Designing an antibody Fv against AF_0905

A lone tyrosine stands out among the lysines and glutamates on one patch of the target, the UPF0292 protein AF_0905 from Archaeoglobus fulgidus.

Target sequence: MEDYKPFFEAIDELKEKSENGWVVVVEGKKDVRSLRAIGVSGEIVVFTGYASTADTLKDRKVIILTDSDAKGMEIEKGLVEALKTYGKIPDVEIKRKIFSNVRKEISKVEEISAFYEKISGIEL

Starting Fv: VH: EVQLVQSGAEVKKPGSSVKVSCKASGGTFSDYAISWVRQAPGQGLEWMGVIIPIFDTANYAQKFQGRVTITADESTSTAYMELSSLRSEDTAVYYCARESYYRSSGYYFDYWGQGTLVTVSS VL: NFMLTQPHSVSESPGKTVTISCTRSSGSIASNYVRWYQQRPGSAPTTVIYEDNQRPSGVPDRFSGSIDSSSNSASLTISGLKTEDEADYYCQSYDSSTYHWVFGGGTKLTVL

Folding the sequences together gives this model.
């Protein structure tokens, strides 16, 4: 039986952390638009390079929300390693929770808003 | 400003190996990925693989898996591509290219090396 | 895996407009950004379009890019053609299923 409750709970957790000063890192502008459409209201930063992005975020609480594909996992891994040099541990669990039950339907952050509409029936 | 300078042309015999270097200057080497692309005479561009220097980890096109090794040396800002078991079909110009992650640039190859001609002949 | 198919050659007169197509064989053209590269004989490629329709600094505004989801294709349009535009043009996209960059076969533009 398909159960999208974990997906919605992960989205709610993302929105809550964003409201409480966590910065979300994404791969591109389409991802920003998708997250804004579902109500992520806090700061969103587009990845520009491992060292440069980590330096910008070294004093912040960070959620890494890159695509659930090999490119996105490479970016996530590199940013985790770069942030370690500042003693920071970013949240990578929210991404896993979002995609774990829906990876056969979507794998990109930019797809989240349309998928959310589809399974919730809420027009965004 | 940003420049990728490759090693010089090489003539190789079938069955041997070639190692081409790509020295980056300008910019921050660890912020970028380096791809290798080749072009046989009169043919199009063919992507071979990529390295992300901060990881020292490479990913290869299926066609080259097992014959290509891509490495990077952050201390010298230099990437290397080694192709083994050379055949006449490997005769090509080999380019390195930097993948941009800058927000204003997006994701594309923003700088290319000048190319290295590798000729494989008996 | 997908392929990007381009016409082998196109030609047009100076001052006119040319459009070069890039058709994706499977999956959506819109799933990843399309890039366009110009390569003059004997030279390394240079980028003329990224993120489907953006120009790097220094590229003239007569170069433009577009996406047509209905034909599953991207296009490079060059208006006000100049003889210096004579080159090979390649489209490129990322194959997220294999994690590889894919180039189109290339198009030779002749300006007559």
């Amino acid at each position: 039986m398909e159960d999208y409750k974990p997906f919605f709970e992960a989205i709610d957790e993302l929105k809550e952390k964003s409201e409480n000063g966590w910065v979300v890192v994404v791969e591109g502008k389409k991802d920003v638009r998708s997250l804004r459409a579902i109500g992520v209201s806090g700061e969103i930063v587009v990845f520009t390079g491992y060292a440069s992005t980590a330096d910008t975020l070294k004093d912040r609480k960070v959620i890494i929300l890159t695509d659930s594909d090999a490119k996105g996992m490479e970016i996530e891994k590199g940013l985790v390693e770069a942030l370690k040099t500042y003693g920071k541990i970013p949240d990578v669990e929210i991404k896993r929770k979002i995609f774990s039950n829906v990876r056969k339907e979507i794998s990109k952050v930019e797809e989240i808003s349309a998928f959310y509409e589809k399974i919730s029936g809420i027009e965004l | 400003e940003v420049q990728l300078v490759q090693s010089g042309a090489e003539v190789k015999k079938p069955g041997s190996s070639v190692k081409v270097s790509c020295k980056a200057s300008g910019g921050t080497f660890s912020d970028y990925a380096i791809s290798w692309v080749r072009q046989a005479p009169g043919q199009g561009l063919e992507w071979m693989g990529v390295i992300i220097p901060i990881f020292d980890t490479a990913n290869y096109a299926q066609k080259f898996q097992g014959r290509v090794t891509i490495t990077a040396d952050e201390s010298t800002s230099t990437a290397y591509m080694e192709l083994s078991s050379l055949r006449s079909e490997d005769t090509a110009v080999y380019y390195c290219a930097r993948e941009s992650y800058y927000r204003s640039s997006g994701y594309y190859f923003d700088y290319w090396g000048q190319g290295t001609l590798v000729t494989v002949s008996s | 895996n997908f392929m990007l198919t381009q016409p082998h050659s196109v030609s047009e007169s100076p001052g006119k407009t040319v459009t070069i197509s890039c058709t994706r064989s499977s999956g959506s053209i819109a799933s990843n950004y399309v890039r366009w590269y110009q390569q003059r004989p004997g030279s390394a490629p240079t980028t003329v379009i990224y993120e489907d329709n953006q120009r790097p600094s220094g590229v003239p505004d007569r170069f433009s890019g577009s996406i047509d989801s209905s034909s599953n294709s991207a296009s490079l349009t060059i208006s006000g053609l100049k003889t210096e535009d004579e080159a090979d043009y390649y489209c490129q996209s990322y194959d997220s299923s294999t994690y590889h960059w894919v180039f189109g076969g290339g198009t030779k533009l002749t300006v007559l």

HC and LC mark the binder's heavy and light chains, each numbered sequentially rather than by an antibody scheme. Every structure here is computed, and every effect on binding is a judgment of a modelled interface, not a measurement. The starting Fv, which has no reliable placement on the target, is the initial running best.

Step 1 combines HC Ala33Ser in CDR-H1, HC Thr57Glu in CDR-H2 and LC Arg35Gln in CDR-L1. Predicted binding is unchanged. Adding a hydroxyl and making the Fv more negative leaves its placement uncertain, and the start remains the running best.

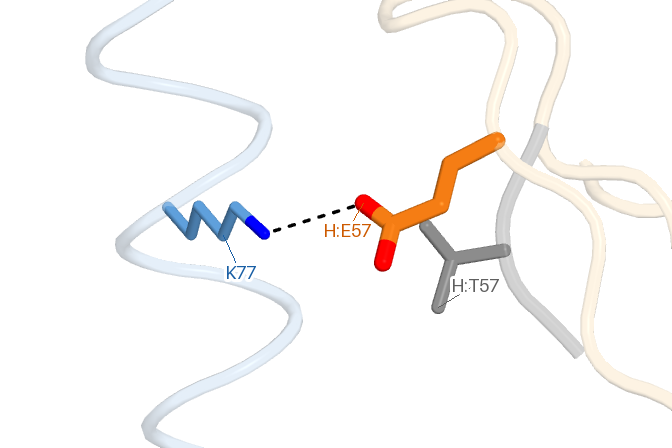
HC Thr57Glu is shown with target Lys77, with the old side chain gray, the new one orange and the target blue. These views use one predicted model apiece and draw its polar contacts as dashes; the text follows the consensus of the predictions, so the two can differ.

Step 2 makes HC Asp31Ile, Phe55Lys and Tyr101Asn, one in each heavy-chain CDR. The set is predicted to be neutral. It trades an acid for a hydrophobe and two rings for polar groups without settling the pose, and is dropped.

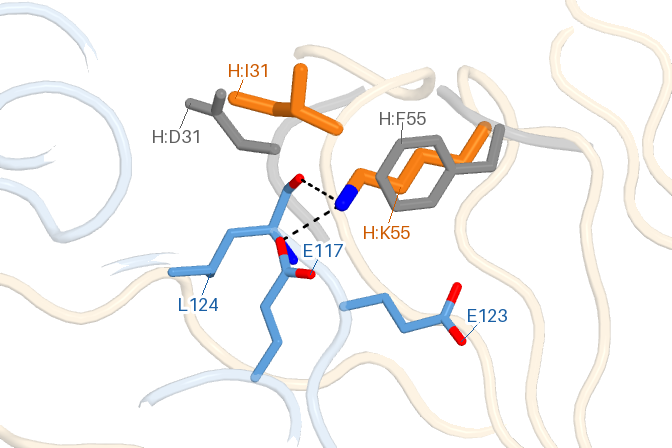
HC Phe55Lys and Asp31Ile appear with target Glu117, Glu123 and Leu124, the old binder overlaid on the new pose.

Step 3 joins HC Phe55Tyr in CDR-H2 with HC Tyr102Asn and Arg103Phe in CDR-H3. The variant ranks as poorly as the start. Shifting an aromatic ring along CDR-H3 and removing a positive charge yields no dependable interface, so nothing is kept.

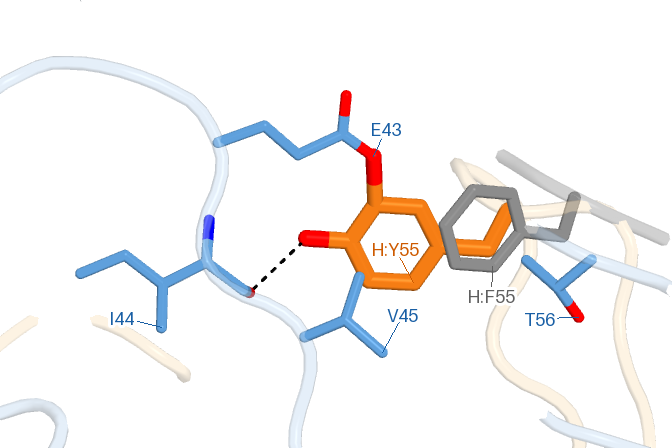
HC Phe55Tyr appears with target Glu43, Ile44, Val45 and Thr56, the old binder overlaid on the new pose.

Step 4 introduces HC Ser104Thr in CDR-H3 with LC Ser31Asp and Arg35Gln in CDR-L1. Predicted binding is unchanged. An extra methyl group and a more negative light chain still leave the pose unresolved. The variant nevertheless becomes the running best, and all three substitutions carry forward.

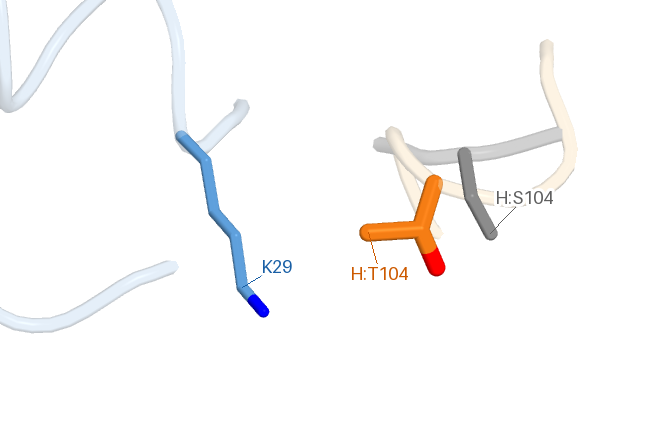
HC Ser104Thr appears with target Lys29, the old binder overlaid on the new pose.

Step 5 tries HC Thr28His and Ser30Ile in CDR-H1 with HC Phe55Leu in CDR-H2. Together they are predicted to be neutral. With a bulkier first loop and one ring fewer in the second, the Fv still has no clear seat, and the running best stands.

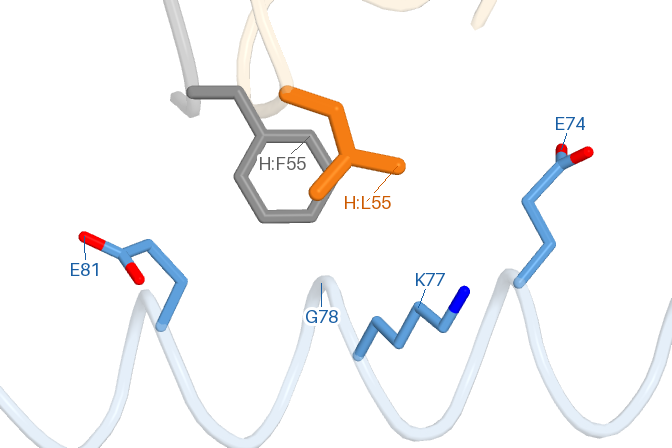
HC Phe55Leu is shown with target Glu74, Lys77, Gly78 and Glu81.

Step 6 is HC Tyr107Trp alone, in CDR-H3. It is predicted to be neither helpful nor harmful. The larger ring does not anchor the Fv, and tyrosine stays.

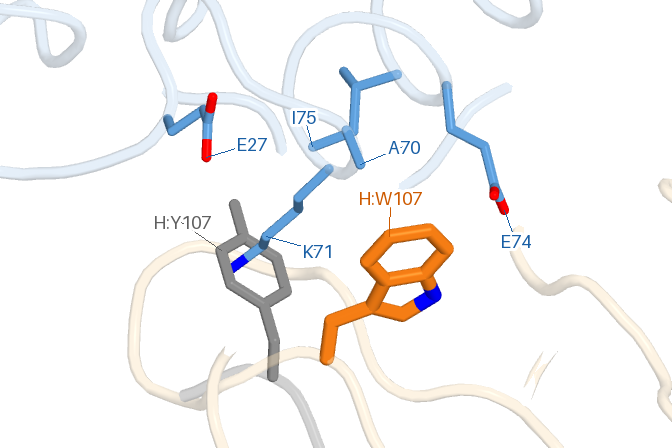
HC Tyr107Trp is shown with target Glu27, Ala70, Lys71, Glu74 and Ile75.

Step 7 pairs HC Thr57Asp in CDR-H2 with HC Arg103Asp in CDR-H3. The design ranks no better or worse. Neither it nor the running best docks convincingly, so the tie says little about these acids, which are not kept.

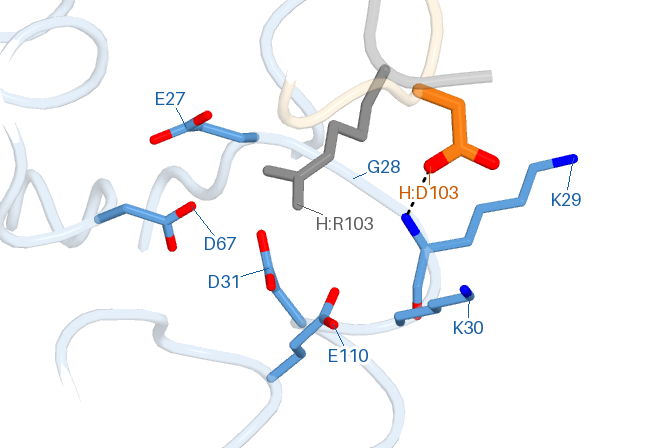
HC Arg103Asp is shown with target Glu27, Gly28, Lys29, Lys30, Asp31, Asp67 and Glu110.

Step 8 makes HC Val50Arg and Thr57Asp, both in CDR-H2. Predicted binding stays just as poor. Adding opposite charges to this loop produces no trustworthy pose, and the step 4 design remains the running best.

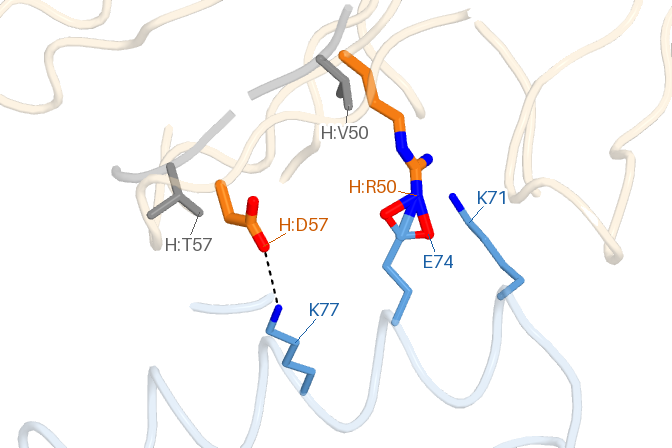
HC Val50Arg and Thr57Asp are shown with target Lys71, Glu74 and Lys77.

Step 9 pairs HC Val50Arg with HC Thr104Glu in CDR-H3. This variant is expected to be a stronger binder and becomes the running best. A defined pose now emerges. HC Arg50 forms a salt bridge with target Glu74, which valine cannot do, and HC Glu104 hydrogen-bonds to the backbone of target Lys29. The arginine brings no gain alongside HC Asp57 in step 8, so the glutamate or the combination may be what matters, but neither substitution is tested alone.

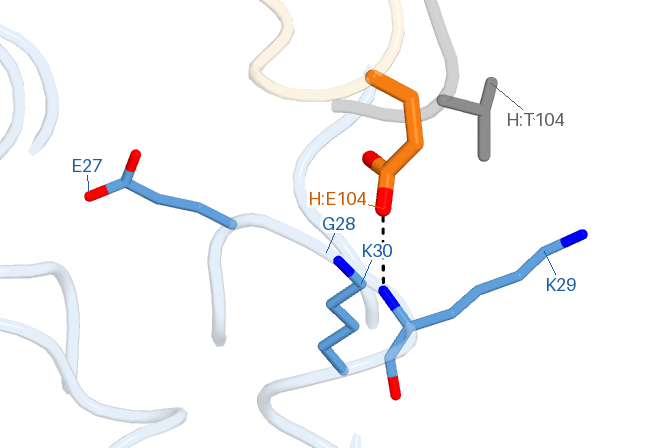
HC Thr104Glu is shown with target Glu27, Gly28, Lys29 and Lys30.

Step 10 applies HC Thr57Asp and Arg103Asp to this new background. Predicted binding is reduced, and the pair is discarded. Beforehand, HC Thr57 has no lasting contact, whereas HC Arg103 lies against target Glu27 and forms salt bridges with target Glu27, Asp31, Asp67 and Glu110. Afterwards the pose is uncertain. An aspartate facing this acidic cluster probably turns attraction into repulsion, a cost that would go unseen in step 7, where there is no defined interface to lose.

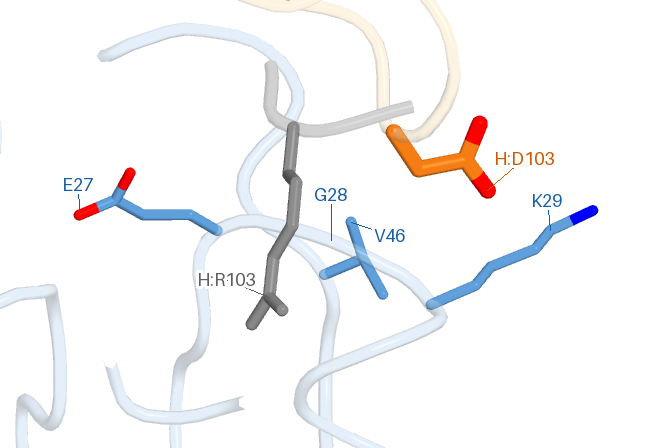
HC Arg103Asp appears with target Glu27, Gly28, Lys29 and Val46, the old binder overlaid on the new pose.

Step 11 is HC Tyr101Trp alone, in CDR-H3. The substitution is predicted to be deleterious. HC Tyr101 rests against target Tyr50, the patch's lone tyrosine, and against target Glu74, to which it also hydrogen-bonds. With tryptophan, no reliable pose remains. The indole lacks the hydroxyl and may be too bulky for this space, so aromatic character alone seems insufficient. Tyrosine stays.

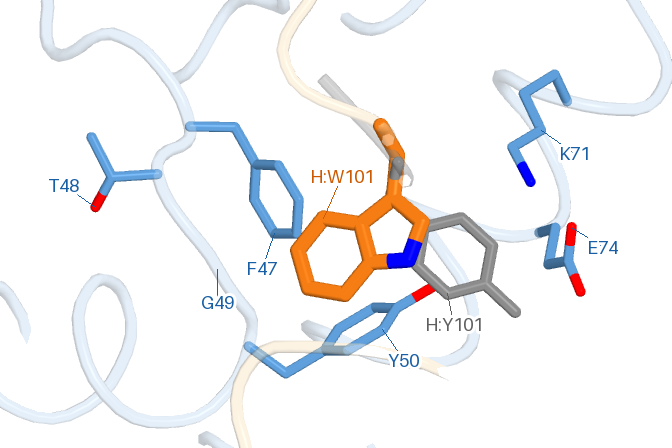
HC Tyr101Trp is shown with target Phe47, Thr48, Gly49, Tyr50, Lys71 and Glu74.

Step 12 combines HC Asp56Gly in CDR-H2, HC Glu104Ser and LC Asp31Ser. The variant ranks worse, loses its defined placement and is set aside. Of the acids removed, only HC Glu104 has a persistent contact, its hydrogen bond to the target Lys29 backbone. Serine may be too short to replace it, although the three effects cannot be separated here.

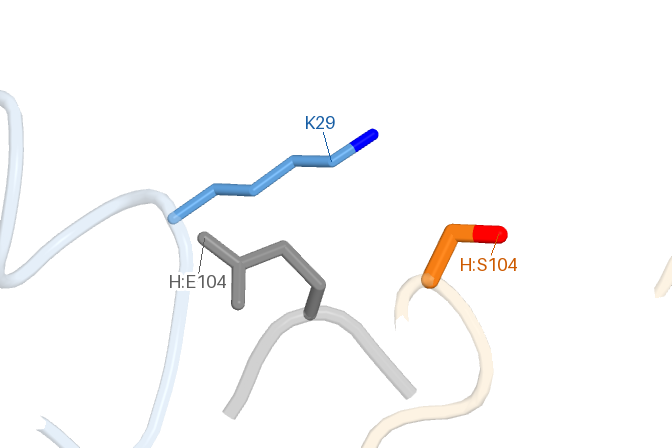
HC Glu104Ser appears with target Lys29, the old binder overlaid on the new pose.

Step 13 pairs HC Asp56Gly with HC Arg103Asp. The result is expected to be a weaker binder and is not kept. HC Asp56 has no regular partner to lose, while HC Arg103 gives up its salt bridges to the acidic cluster. As in step 10, the pose becomes uncertain, which points to the shared charge reversal.

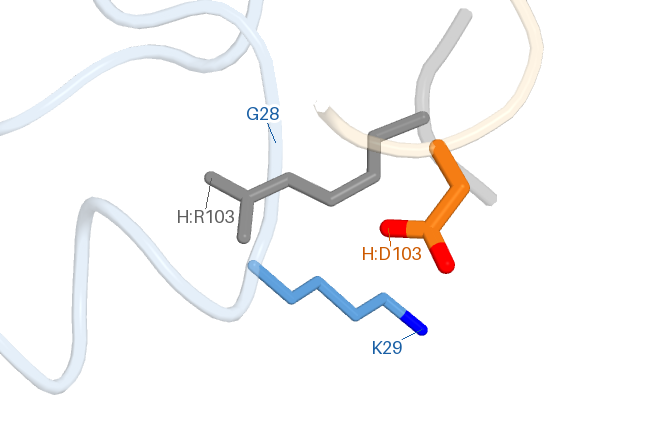
HC Arg103Asp appears with target Gly28 and Lys29, the old binder overlaid on the new pose.

Step 14 pairs HC Asp56Gly with HC Thr57Asp. Predicted binding is slightly improved, making this the running best. Neither old residue engages the target consistently, nor does the glycine, but HC Asp57 gains a salt bridge with target Lys77. In effect, the acid moves one position along CDR-H2 to where it has a partner. Elsewhere, HC Arg103 loses its bridge to target Asp31 and comes near the like charge of target Lys108, which may limit the gain. Tolerance of this pair further implicates HC Arg103Asp in steps 10 and 13.

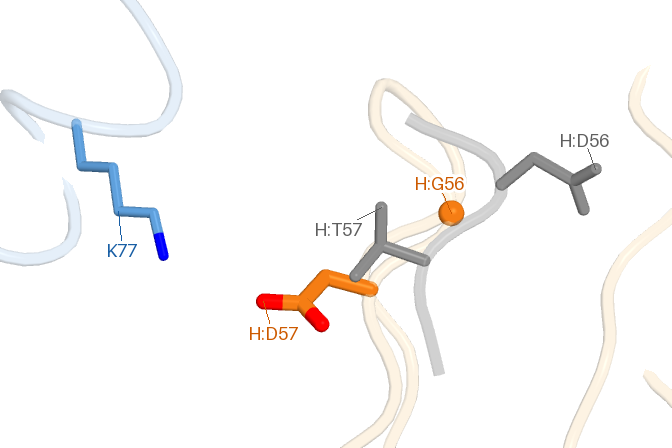
HC Thr57Asp and Asp56Gly are shown with target Lys77.

Step 15 is HC Glu104Lys alone. It is predicted to be very harmful and is rejected. The glutamate sits against target Gly28 and Lys29 and hydrogen-bonds to the latter's backbone, whereas the lysine variant cannot be placed reliably. A lysine side chain cannot accept a hydrogen bond as a carboxylate does, and target Lys29 and Lys30 may repel it. Consistent with this, no variant with serine or threonine here has a settled pose either.

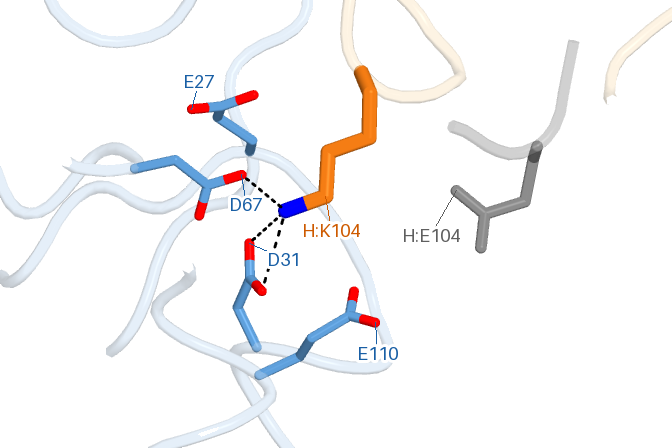
HC Glu104Lys appears with target Glu27, Asp31, Asp67 and Glu110, the old binder overlaid on the new pose.

The overall best is the step 14 design: VH: EVQLVQSGAEVKKPGSSVKVSCKASGGTFSDYAISWVRQAPGQGLEWMGRIIPIFGDANYAQKFQGRVTITADESTSTAYMELSSLRSEDTAVYYCARESYYRESGYYFDYWGQGTLVTVSS VL: NFMLTQPHSVSESPGKTVTISCTRSSGSIADNYVQWYQQRPGSAPTTVIYEDNQRPSGVPDRFSGSIDSSSNSASLTISGLKTEDEADYYCQSYDSSTYHWVFGGGTKLTVL

Relative to the start, it carries HC Val50Arg, Asp56Gly, Thr57Asp and Ser104Glu, plus LC Ser31Asp and Arg35Gln. It ranks far better than the start, although its predicted interface is still weak. The light-chain substitutions have no demonstrated benefit.

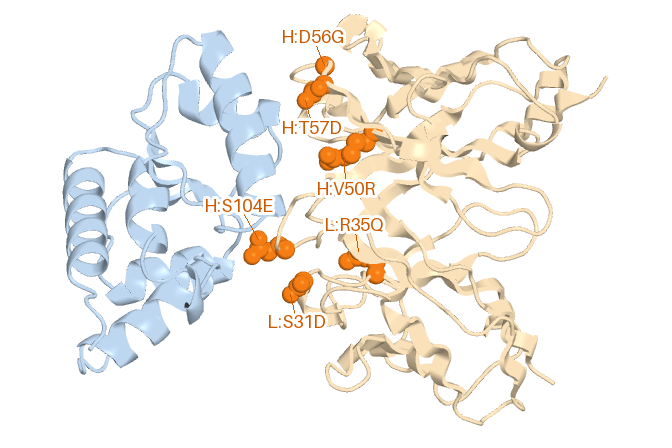
The whole final complex is shown with the target pale blue, the binder pale orange and side chains that differ from the start as orange spheres.

Against this target, the predictions favor a mostly heavy-chain interface with locally matched charges around an aromatic center. They favor arginine at HC 103 for target Glu27, Asp67 and Glu110, and glutamate next door at HC 104 for the target Lys29 backbone. Along the target helix, HC Glu99 meets Lys71, HC Arg50 meets Glu74 despite the nearby Lys71, and HC Asp57 meets Lys77. HC Glu99 is never varied, and the other two enter only in paired substitutions.

At the center, the predictions favor tyrosine at HC 101, against target Phe47, Tyr50, Lys71 and Ile75. Hydrophobic HC Ile52 and Ile54 also touch target Tyr50, HC Phe55 covers target Gly78 and Glu81, and LC Tyr99 touches target Ala70. HC Asp31, Tyr102 and Tyr107 add hydrogen bonds. These supporting roles rest on modelled contacts alone. The changes to avoid are lysine at HC 104, tryptophan at HC 101 and, on evidence from combined substitutions, aspartate at HC 103 and probably serine at HC 104.